# An antibody Fv against the helices and strand of a UPF0235 protein

The starting design was an antibody Fv, a paired heavy-chain and light-chain variable domain, set against the UPF0235 protein DDZ37_03685 from Spirochaetota.

Target sequence: MKRSSSQCWVERGTAIVRDDLDAKLRYLGPALRQEKEGTVLAVTVLPHASQNVVAGFRNGRLLVKVSTAPEKGKANEAVLELVAEFLGIAPSALRLLRGQTSRNKFILLQRIG

Starting design: VH: QVQLQQSGSEMARPGASVKLPCKASGDTNTGVPIHWVKQRHGHGPEWIGNILPATGSTNYAEKFKNKVTLTVDRSSRTVYMHLSRLTSEDSAVYYCTRDDIIIGLVYWGQGTSLTVSS VL: DILMTQTPLSLPVSLGDQASISCRSSQNLLSSYGINFLEWYLQRPGQSPKLLIYKASNRASGVPDRFSGSGSGTDFTLKISRVEAEDLGIYYCFQTRTRRLTFGGGTKLEIK

A model of the two together, with the target as the first chain:
Amino acid sequence: MKRSSSQCWVERGTAIVRDDLDAKLRYLGPALRQEKEGTVLAVTVLPHASQNVVAGFRNGRLLVKVSTAPEKGKANEAVLELVAEFLGIAPSALRLLRGQTSRNKFILLQRIG
Amino acid sequence: QVQLQQSGSEMARPGASVKLPCKASGDTNTGVPIHWVKQRHGHGPEWIGNILPATGSTNYAEKFKNKVTLTVDRSSRTVYMHLSRLTSEDSAVYYCTRDDIIIGLVYWGQGTSLTVSS
Amino acid sequence: DILMTQTPLSLPVSLGDQASISCRSSQNLLSSYGINFLEWYLQRPGQSPKLLIYKASNRASGVPDRFSGSGSGTDFTLKISRVEAEDLGIYYCFQTRTRRLTFGGGTKLEIK
């Protein structure tokens, strides 16, 4: 699909940011679930990685690798920050809904956009 | 249109506690954080923390975690900032502001002027 | 905590001048996905802050195109191509890279 040049330049900055978020949300689709609290991202965390990275999907959950984090609070913060960075939103907007002590975590995405 | 209504001014004595309201009206979204910002006269703003009204979950700046507690009353659509053990250094304007997760802090209350004096 | 340092502290200008304001962060604000978590705000006397720029370079709705943001990582710049009277006030940068957010100390744009 080609846009007219005048539409592109007028809204390029804002449209690029919105389009990028929409594309990332579509990528996350296999791990998204609708719950009463809103849209929830199901995540599986693999600790003791060499770096923090979004690593695809496993069993319908987003696979997230984090560096060594024996303290549960630090692992949870690292996961939230990584997902927020991937989505291009401020980490302070995300909340862990469930899985504070589990490798299987659920992140509330409720109103991204 | 989202509007954040704050009290205009509040007075308190040193050592007391105060509870500052921020009432959301219009098109409200409880899944987006409400932030609080402190600004002393002649100084720049300081981020205090935020609360997600849908869950009550909070984040605080380290400086404020032992001074401030954020709460929400969902029935009245009001977020409260509780300040404890007040000193003259707590005299400031306090803003509440609503996050637009992608864009930033778009909606601002008018601010509450808190004066702490004996 | 990420320290945000702005320069200059005061920037006297004549109307119609170009203005340039610098912000430096103590930590990298560029994510591995190419997003700079840096915002610019203007505060006029007696008013709440107003968002001008988000993600380092995107203008918020209604912000005139004489405002532009640039930079990446730890060094950021706000430019005003032709200063107007309504642009006077104090400018703040603001980082949202981590869960604990911080403002810069401010730059006052004022008439010579």
């Amino acid at each position: 699909m080609k846009r007219s040049s005048s539409q592109c330049w007028v809204e390029r900055g804002t449209a690029i940011v919105r389009d990028d978020l929409d594309a990332k949300l579509r990528y996350l689709g296999p791990a998204l679930r609708q719950e009463k609290e809103g849209t929830v991202l199901a995540v599986t965390v693999l600790p003791h990685a060499s770096q923090n990275v979004v690593a695809g999907f496993r069993n319908g959950r987003l696979l997230v690798k984090v560096s060594t984090a024996p303290e549960k609070g630090k692992a949870n913060e690292a996961v939230l920050e990584l997902v927020a960075e991937f989505l291009g939103i401020a980490p302070s907007a995300l909340r862990l809904l469930r899985g504070q002590t589990s490798r299987n975590k659920f992140i509330l995405l409720q109103r991204i956009g | 249109q989202v509007q954040l209504q704050q009290s205009g001014s509040e007075m308190a004595r040193p050592g007391a506690s105060v509870k500052l309201p921020c009432k959301a009206s219009g098109d409200t979204n409880t899944g987006v954080p409400i932030h609080w910002v402190k600004q002393r006269h002649g100084h720049g703003p300081e981020w205090i923390g935020n609360i997600l009204p849908a869950t009550g979950s909070t984040n605080y700046a380290e400086k404020f975690k032992n001074k401030v507690t954020l709460t929400v009353d969902r029935s009245s659509r009001t977020v409260y900032m509780h300040l404890s053990r007040l000193t003259s250094e707590d005299s400031a304007v306090y803003y509440c502001t609503r996050d637009d997760i992608i864009i930033g802090l778009v909606y601002w209350g008018q601010g509450t002027s808190l004066t702490v004096s004996s | 905590d990420i320290l945000m340092t702005q320069t200059p502290l005061s920037l006297p200008v004549s109307l119609g001048d170009q203005a340039s304001i610098s912000c430096r962060s103590s930590q990298n604000l560029l994510s591995s996905y190419g997003i700079n978590f840096l915002e610019w705000y203007l505060q006029r006397p007696g008013q709440s802050p107003k968002l001008l720029i988000y993600k380092a370079s995107n203008r918020a709705s209604g912000v005139p195109d004489r405002f532009s943001g640039s930079g990446s990582g730890t060094d950021f710049t706000l430019k005003i191509s032709r200063v107007e009277a309504e642009d006077l006030g104090i400018y703040y940068c603001f980082q949202t890279r981590t869960r604990r957010l911080t403002f810069g100390g401010g730059t006052k744009l004022e008439i010579k």

All the structures and binding effects described here were computed, and none was measured. Residues are numbered sequentially along each chain, without an antibody numbering scheme.

In the starting model, light-chain CDR-L1 lay over the target's helical Glu85 and Phe86 and the loop from Gly88 to Ala90, while light-chain Arg97 formed a salt bridge with Glu85. Heavy-chain CDR-H2 met the target's strand at Arg95. From CDR-H3, heavy-chain Ile101 rested on target Ile89 and Ile112, and its neighbour Ile102 on target Val17 and Leu21. Each round was made from, and compared with, the best design so far, which we will call the working design.

## The target surface from Glu81 to Arg95

We begin with heavy-chain N50Q, in CDR-H2, which made predicted binding much weaker. Asn50 had hydrogen-bonded to target Arg95 and to the backbone of target Ser92. Glutamine offers the same amide one carbon farther out, so the site probably depended on the shorter reach. The variant could not be placed reliably on the target, leaving that explanation an inference.

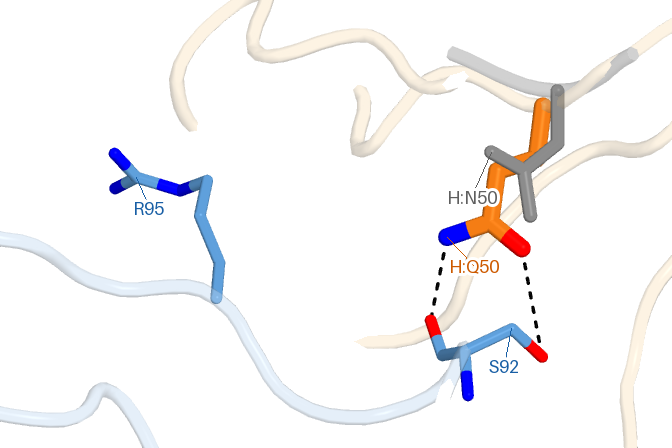
Heavy-chain N50Q near target Ser92 and Arg95, with the old side chain gray, the new one orange and target residues blue. Throughout, dashed lines are the polar contacts of just the one model drawn; the description keeps to bonds found in a majority of the models.

Round two tried light-chain F37V, and the modelled interaction got far weaker. In CDR-L1, the Phe37 ring had spread across target Glu85, Gly88, Ile89 and Ala90. A glycine leaves backbone exposed for a flat ring to lie on, and valine was probably too small to cover it. No dependable bound arrangement emerged.

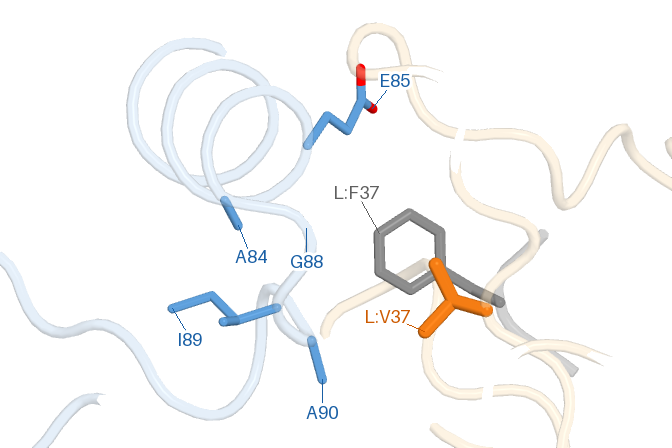
Light-chain F37V, laid onto the earlier design's pose, with target Glu85, Gly88, Ile89 and Ala90.

With light-chain N58D+T98H, predicted binding was again much weaker. Asn58 in CDR-L2 had only grazed target Val17, and Thr98 in CDR-L3 had brushed target Glu81 and Pro91. One substitution added charge and the other bulk, but such faint contacts did not explain the loss, and the variant's placement was uncertain. The starting design stayed in place.

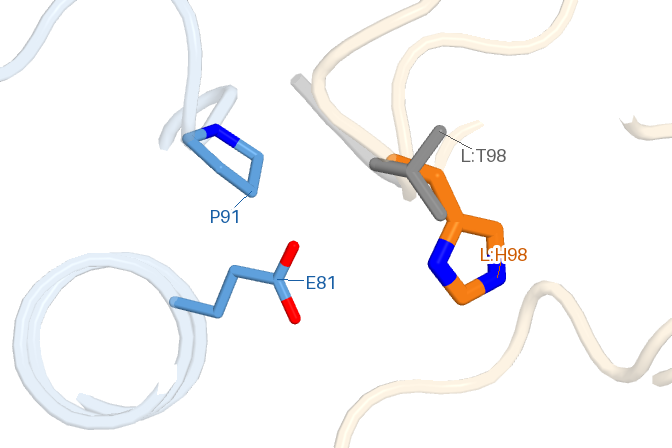
Light-chain T98H beside target Glu81 and Pro91, with the variant laid onto the earlier design's pose.

## The CDR3 loops and their neighbours

Next came heavy-chain D99E, which strengthened the modelled interaction. Asp99, in CDR-H3, had made no consistent contact with the target, and Glu99 just reached target Ala93. The longer side chain may have put the same charge in a better position, although so light a touch hardly accounted for the gain. Glu99 entered the working design.

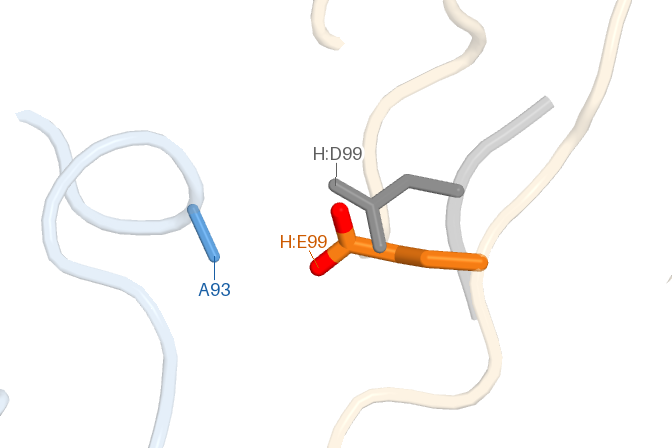
Heavy-chain D99E next to target Ala93.

In round five, light-chain R99L made predicted binding stronger. This CDR-L3 arginine had lain against target Glu77 and Pro91 and hydrogen-bonded to the backbone of Pro91 and Leu94, but it also sat close to the positive charge of target Arg95. Leucine gave up those bonds, stayed against Glu77 and Pro91, and reached target Leu80. Relief from repulsion and a better nonpolar fit plausibly outweighed the losses, which included heavy-chain Asn29's contact with target Arg111. Leu99 was carried forward.

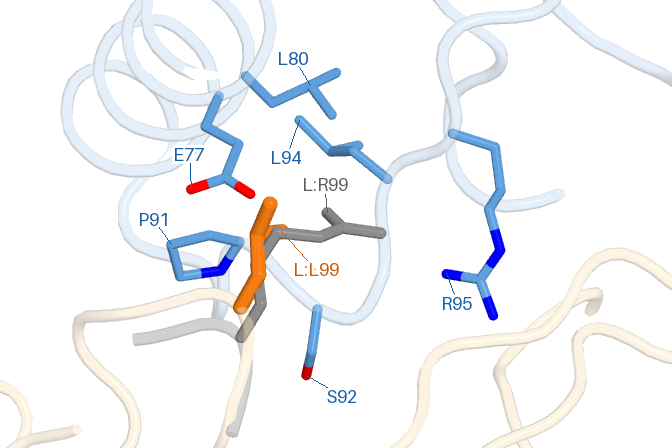
Light-chain R99L among target Glu77, Leu80, Pro91, Leu94 and Arg95.

Heavy-chain P33E, in CDR-H1, left the modelled interaction far weaker. Pro33 had rested on target Ala93. Glutamate kept that contact, formed a salt bridge with target Arg95 and used its backbone to bond to target Gln110. However, heavy-chain Ser57 lost its backbone hydrogen bond to Arg95, heavy-chain Asn50 lost its bond to target Ser92, and heavy-chain Arg98 came close to the like-charged target Arg111. The new salt bridge may have cost more in disturbed neighbours and buried charge than it returned.

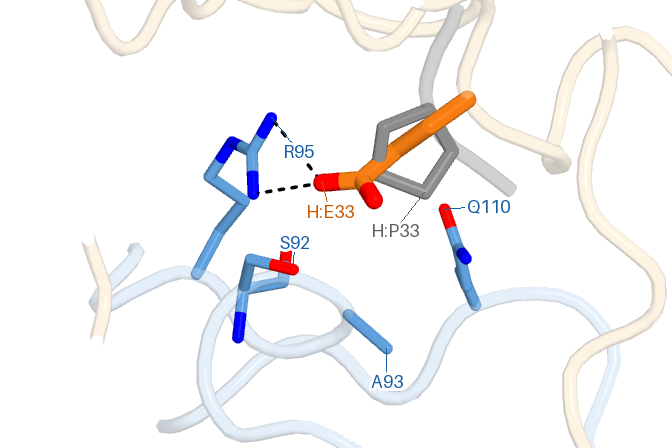
Heavy-chain P33E with target Ser92, Ala93, Arg95 and Gln110.

Round seven combined heavy-chain S57R + light-chain Y33F, and predicted binding became much weaker. Ser57 had held target Arg95 through side-chain and backbone hydrogen bonds, so an arginine there risked both crowding and repulsion. Tyr33 had lain on target Glu85 and Phe86, and phenylalanine removed only its hydroxyl. The arginine looked the likelier cause, but neither substitution was tested alone and the variant had no reliable pose.

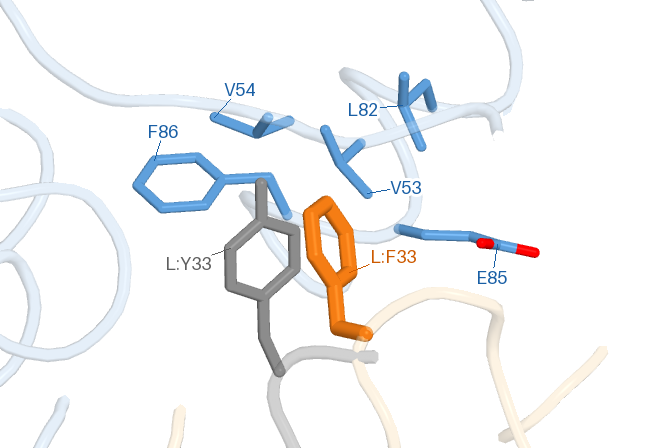
Light-chain Y33F near target Leu82, Glu85 and Phe86.

## CDR-H3 and the target's helical faces

After heavy-chain I102L, the modelled interaction was essentially unchanged. Both isomers nestled against Val17, Arg18 and Leu21 on a target helix. This patch seemed to accept a nonpolar side chain of that size wherever it branched. The working design kept Ile102.

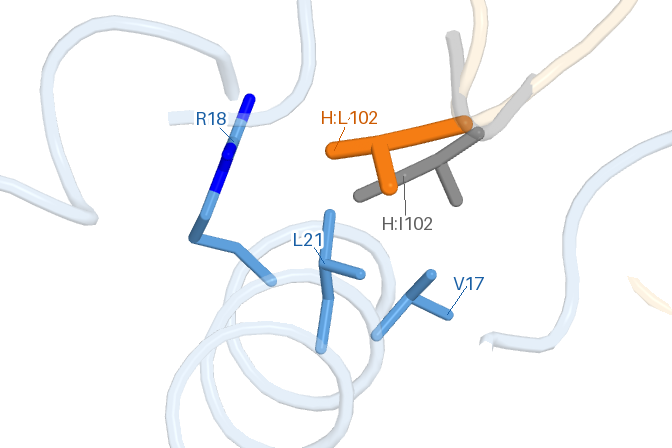
Heavy-chain I102L against target Val17, Arg18 and Leu21.

Heavy-chain D100T also left predicted binding about where it was. Asp100 had formed a salt bridge with target Arg18, whereas threonine made no lasting contact. Charge pairs often contribute little when water competes for both partners, which may have been the case here. Asp100 stayed.

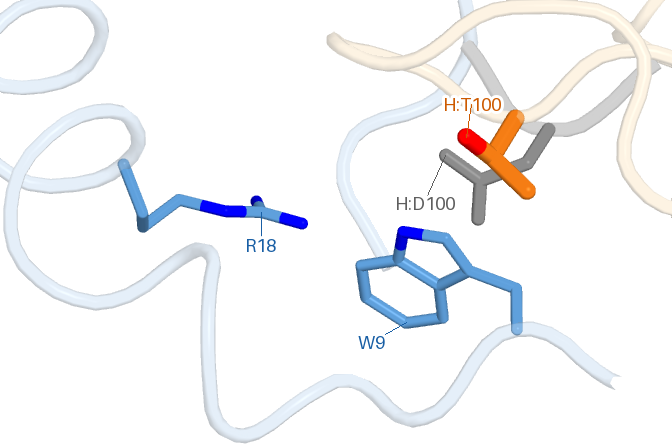
Heavy-chain D100T with target Trp9 and Arg18.

For heavy-chain I101Q, predicted binding was weaker. Ile101 had been resting on target Ile89 and Gln110, and glutamine leaned on target Ile112 instead. A new hydrogen bond from light-chain Tyr54 to the backbone of target Thr14 did not make up the difference. Unlike the charge next door, the nonpolar contact with Ile89 seemed to matter.

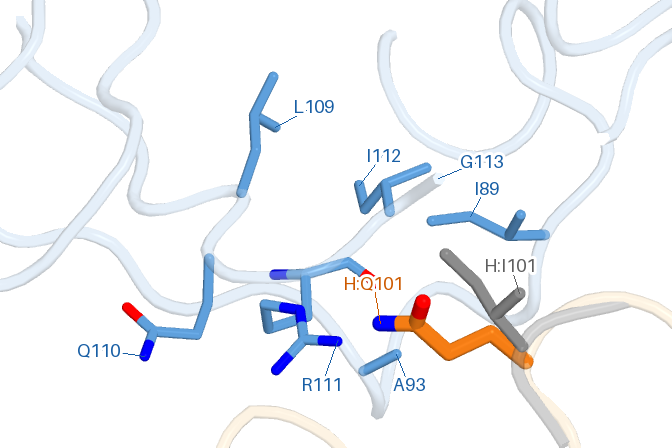
Heavy-chain I101Q among target Ile89, Ala93, Gln110 and Ile112.

Round eleven, light-chain L99W, weakened the modelled interaction sharply. Leu99 had fitted among target Glu77, Leu80 and Pro91. Tryptophan is also hydrophobic, but its broad, rigid rings probably needed room that leucine and the flexible arginine had not. The model found no convincing way to seat this variant, and leucine remained.

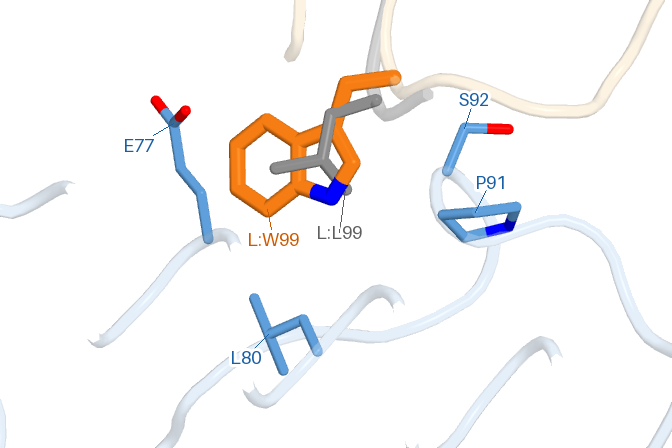
Light-chain L99W near target Glu77, Leu80, Pro91 and Ser92.

## The CDR1 loops and the surrounding contacts

Heavy-chain G31N + light-chain L101R gave much weaker predicted binding. In CDR-H1, Asn31 merely skimmed target Gln110 and Arg111, as glycine had. In CDR-L3, Arg101 hydrogen-bonded to target Ser92, where leucine had simply rested against it. Meanwhile, light-chain Leu99 left target Leu80 and picked up Ser92. That shift may have been costly, as may the loss of glycine's backbone freedom, but the two substitutions could not be separated.

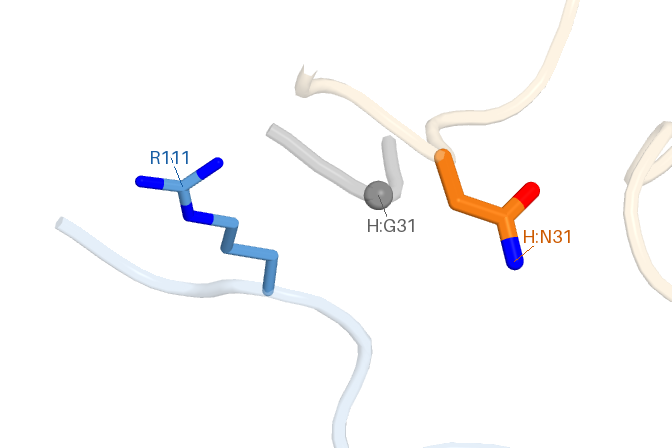
Heavy-chain G31N beside target Arg111.

With heavy-chain P33V + light-chain S32R, the modelled interaction got stronger. Val33 traded proline's contact with target Ala93 for one with target Gln110, to which its backbone also hydrogen-bonded. In CDR-L1, Ser32 had made no regular contact, but Arg32 lay along target Glu85, formed a salt bridge and a backbone hydrogen bond with it, and also bonded to the backbone of target Asn52.

Elsewhere, heavy-chain Gly31 gained a backbone-to-backbone bond with target Arg111, and heavy-chain Ile101 reached target Ala93 and Ile112. Heavy-chain Asn50 let go of target Ser92, and light-chain Phe37 of target Glu85. Either substitution, or both, could have supplied the gain, and they joined the working design together.

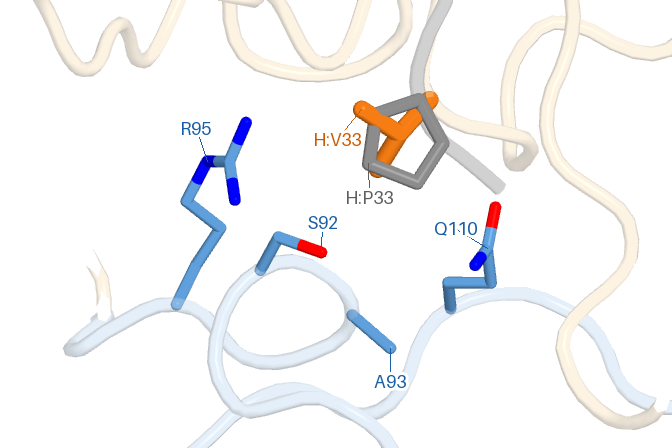
Heavy-chain P33V with target Ser92, Ala93, Arg95 and Gln110.

Round fourteen introduced heavy-chain V33H+S57Q, and predicted binding was weaker. His33 touched target Ala93 and Arg95 and hydrogen-bonded to Arg95 and Gln110. Gln57 stayed against Arg95 but exchanged serine's bonds to it for one to the backbone of target Leu96. Heavy-chain Thr58 and Asn50 gained hydrogen bonds, yet heavy-chain Ile101 slipped off target Ala93 and light-chain Leu99 off target Leu80. The larger side chains may have bought polar contacts at the expense of the nonpolar fit.

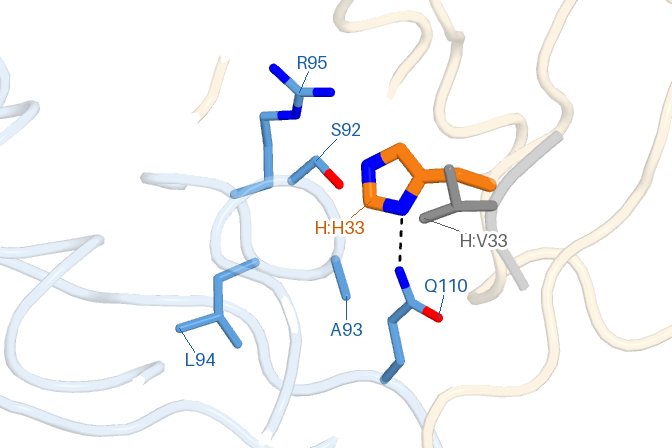
Heavy-chain V33H near target Ala93, Arg95 and Gln110.

## Around target Glu85, Gly88 and Gln110

Light-chain R97K made no appreciable difference to the modelled interaction. Arginine's salt bridge with target Glu85 disappeared, and lysine only brushed target Glu81, Glu85 and Pro91. Perhaps the bridge was dispensable because light-chain Arg32 was already paired with Glu85, or because lysine kept a positive charge nearby. Arg97 was retained.

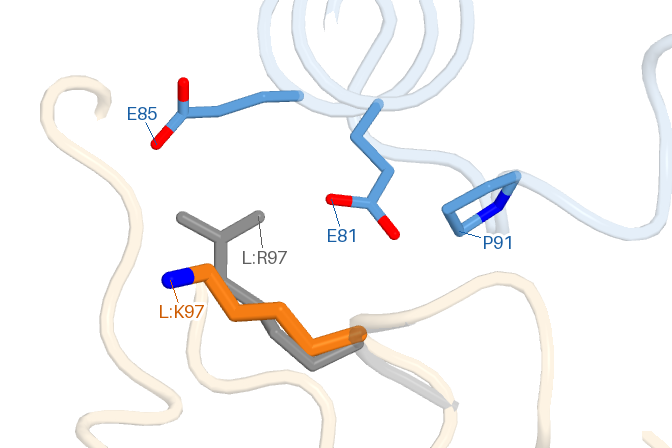
Light-chain R97K with target Glu81, Glu85 and Pro91.

Predicted binding fell steeply with heavy-chain E99F. By this stage, Glu99 lay against target Gln110 and hydrogen-bonded to both it and target Ser92. Phenylalanine touched target Ala90 and Ser92, but its ring could make neither bond. Together with the earlier aspartate, this suggested that the position needed both polarity and sufficient reach.

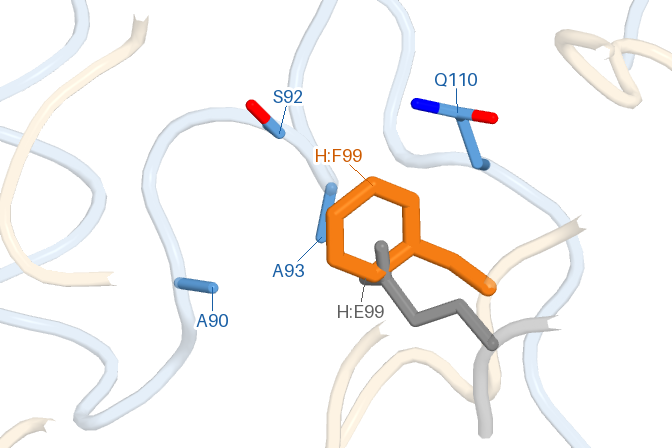
Heavy-chain E99F among target Ala90, Ser92, Ala93 and Gln110.

In round seventeen, heavy-chain V33Y + light-chain K55M made the modelled interaction far weaker. Val33 had sat snugly against target Gln110, where tyrosine may have been too bulky. Lys55, in CDR-L2, had lain on target Val17 and hydrogen-bonded to the backbone of target Gly88, a bond methionine could not donate. With no trustworthy pose and no single substitutions to compare, the cause remained open.

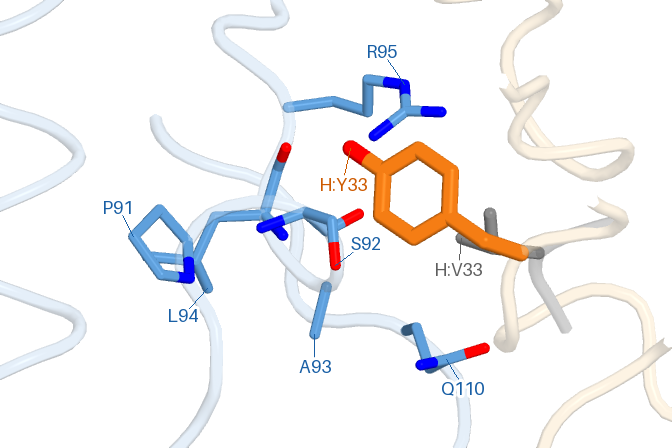
Heavy-chain V33Y, laid onto the earlier design's pose, near target Ala93, Arg95 and Gln110.

## What this target wants from a binder

The best design overall was the one from round thirteen, carrying heavy-chain P33V+D99E and light-chain S32R+R99L. Its predicted binding was much stronger than that of the starting design, and its interface was modelled with confidence.

Final design: VH: QVQLQQSGSEMARPGASVKLPCKASGDTNTGVVIHWVKQRHGHGPEWIGNILPATGSTNYAEKFKNKVTLTVDRSSRTVYMHLSRLTSEDSAVYYCTREDIIIGLVYWGQGTSLTVSS VL: DILMTQTPLSLPVSLGDQASISCRSSQNLLSRYGINFLEWYLQRPGQSPKLLIYKASNRASGVPDRFSGSGSGTDFTLKISRVEAEDLGIYYCFQTRTLRLTFGGGTKLEIK

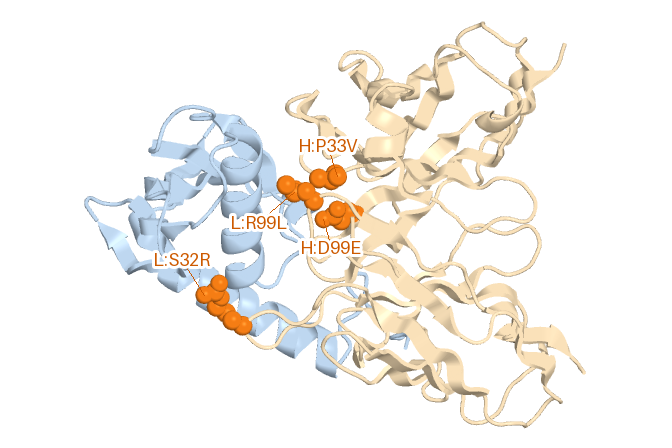
The whole final complex, with the target pale blue, the binder pale orange and side chains that differ from the start as orange spheres.

The predictions favored closely fitted nonpolar side chains: an aromatic ring at light-chain 37 over the target's Gly88 loop, leucine at light-chain 99 against target Leu80 and Pro91, and isoleucine at heavy-chain 101 on target Ile89. Heavy-chain 102 accepted either isoleucine or leucine against the target's Val17 helix.

Among polar contacts, they favored asparagine at heavy-chain 50 beside target Arg95, and glutamate at heavy-chain 99 reaching target Ser92 and Gln110. Paired substitutions gave less certain support to serine at heavy-chain 57, lysine at light-chain 55, and the combination of a compact valine at heavy-chain 33 with arginine at light-chain 32 facing target Glu85.

The models argued against crowding the region around target Pro91 to Arg95 with large rings, bringing positive charge close to Arg95, or making heavy-chain 101 polar. They also gave little reason to pursue salt bridges for their own sake. Those from heavy-chain 100 and light-chain 97 could each be given up with little change, while glutamate at heavy-chain 33 formed one and left predicted binding much weaker.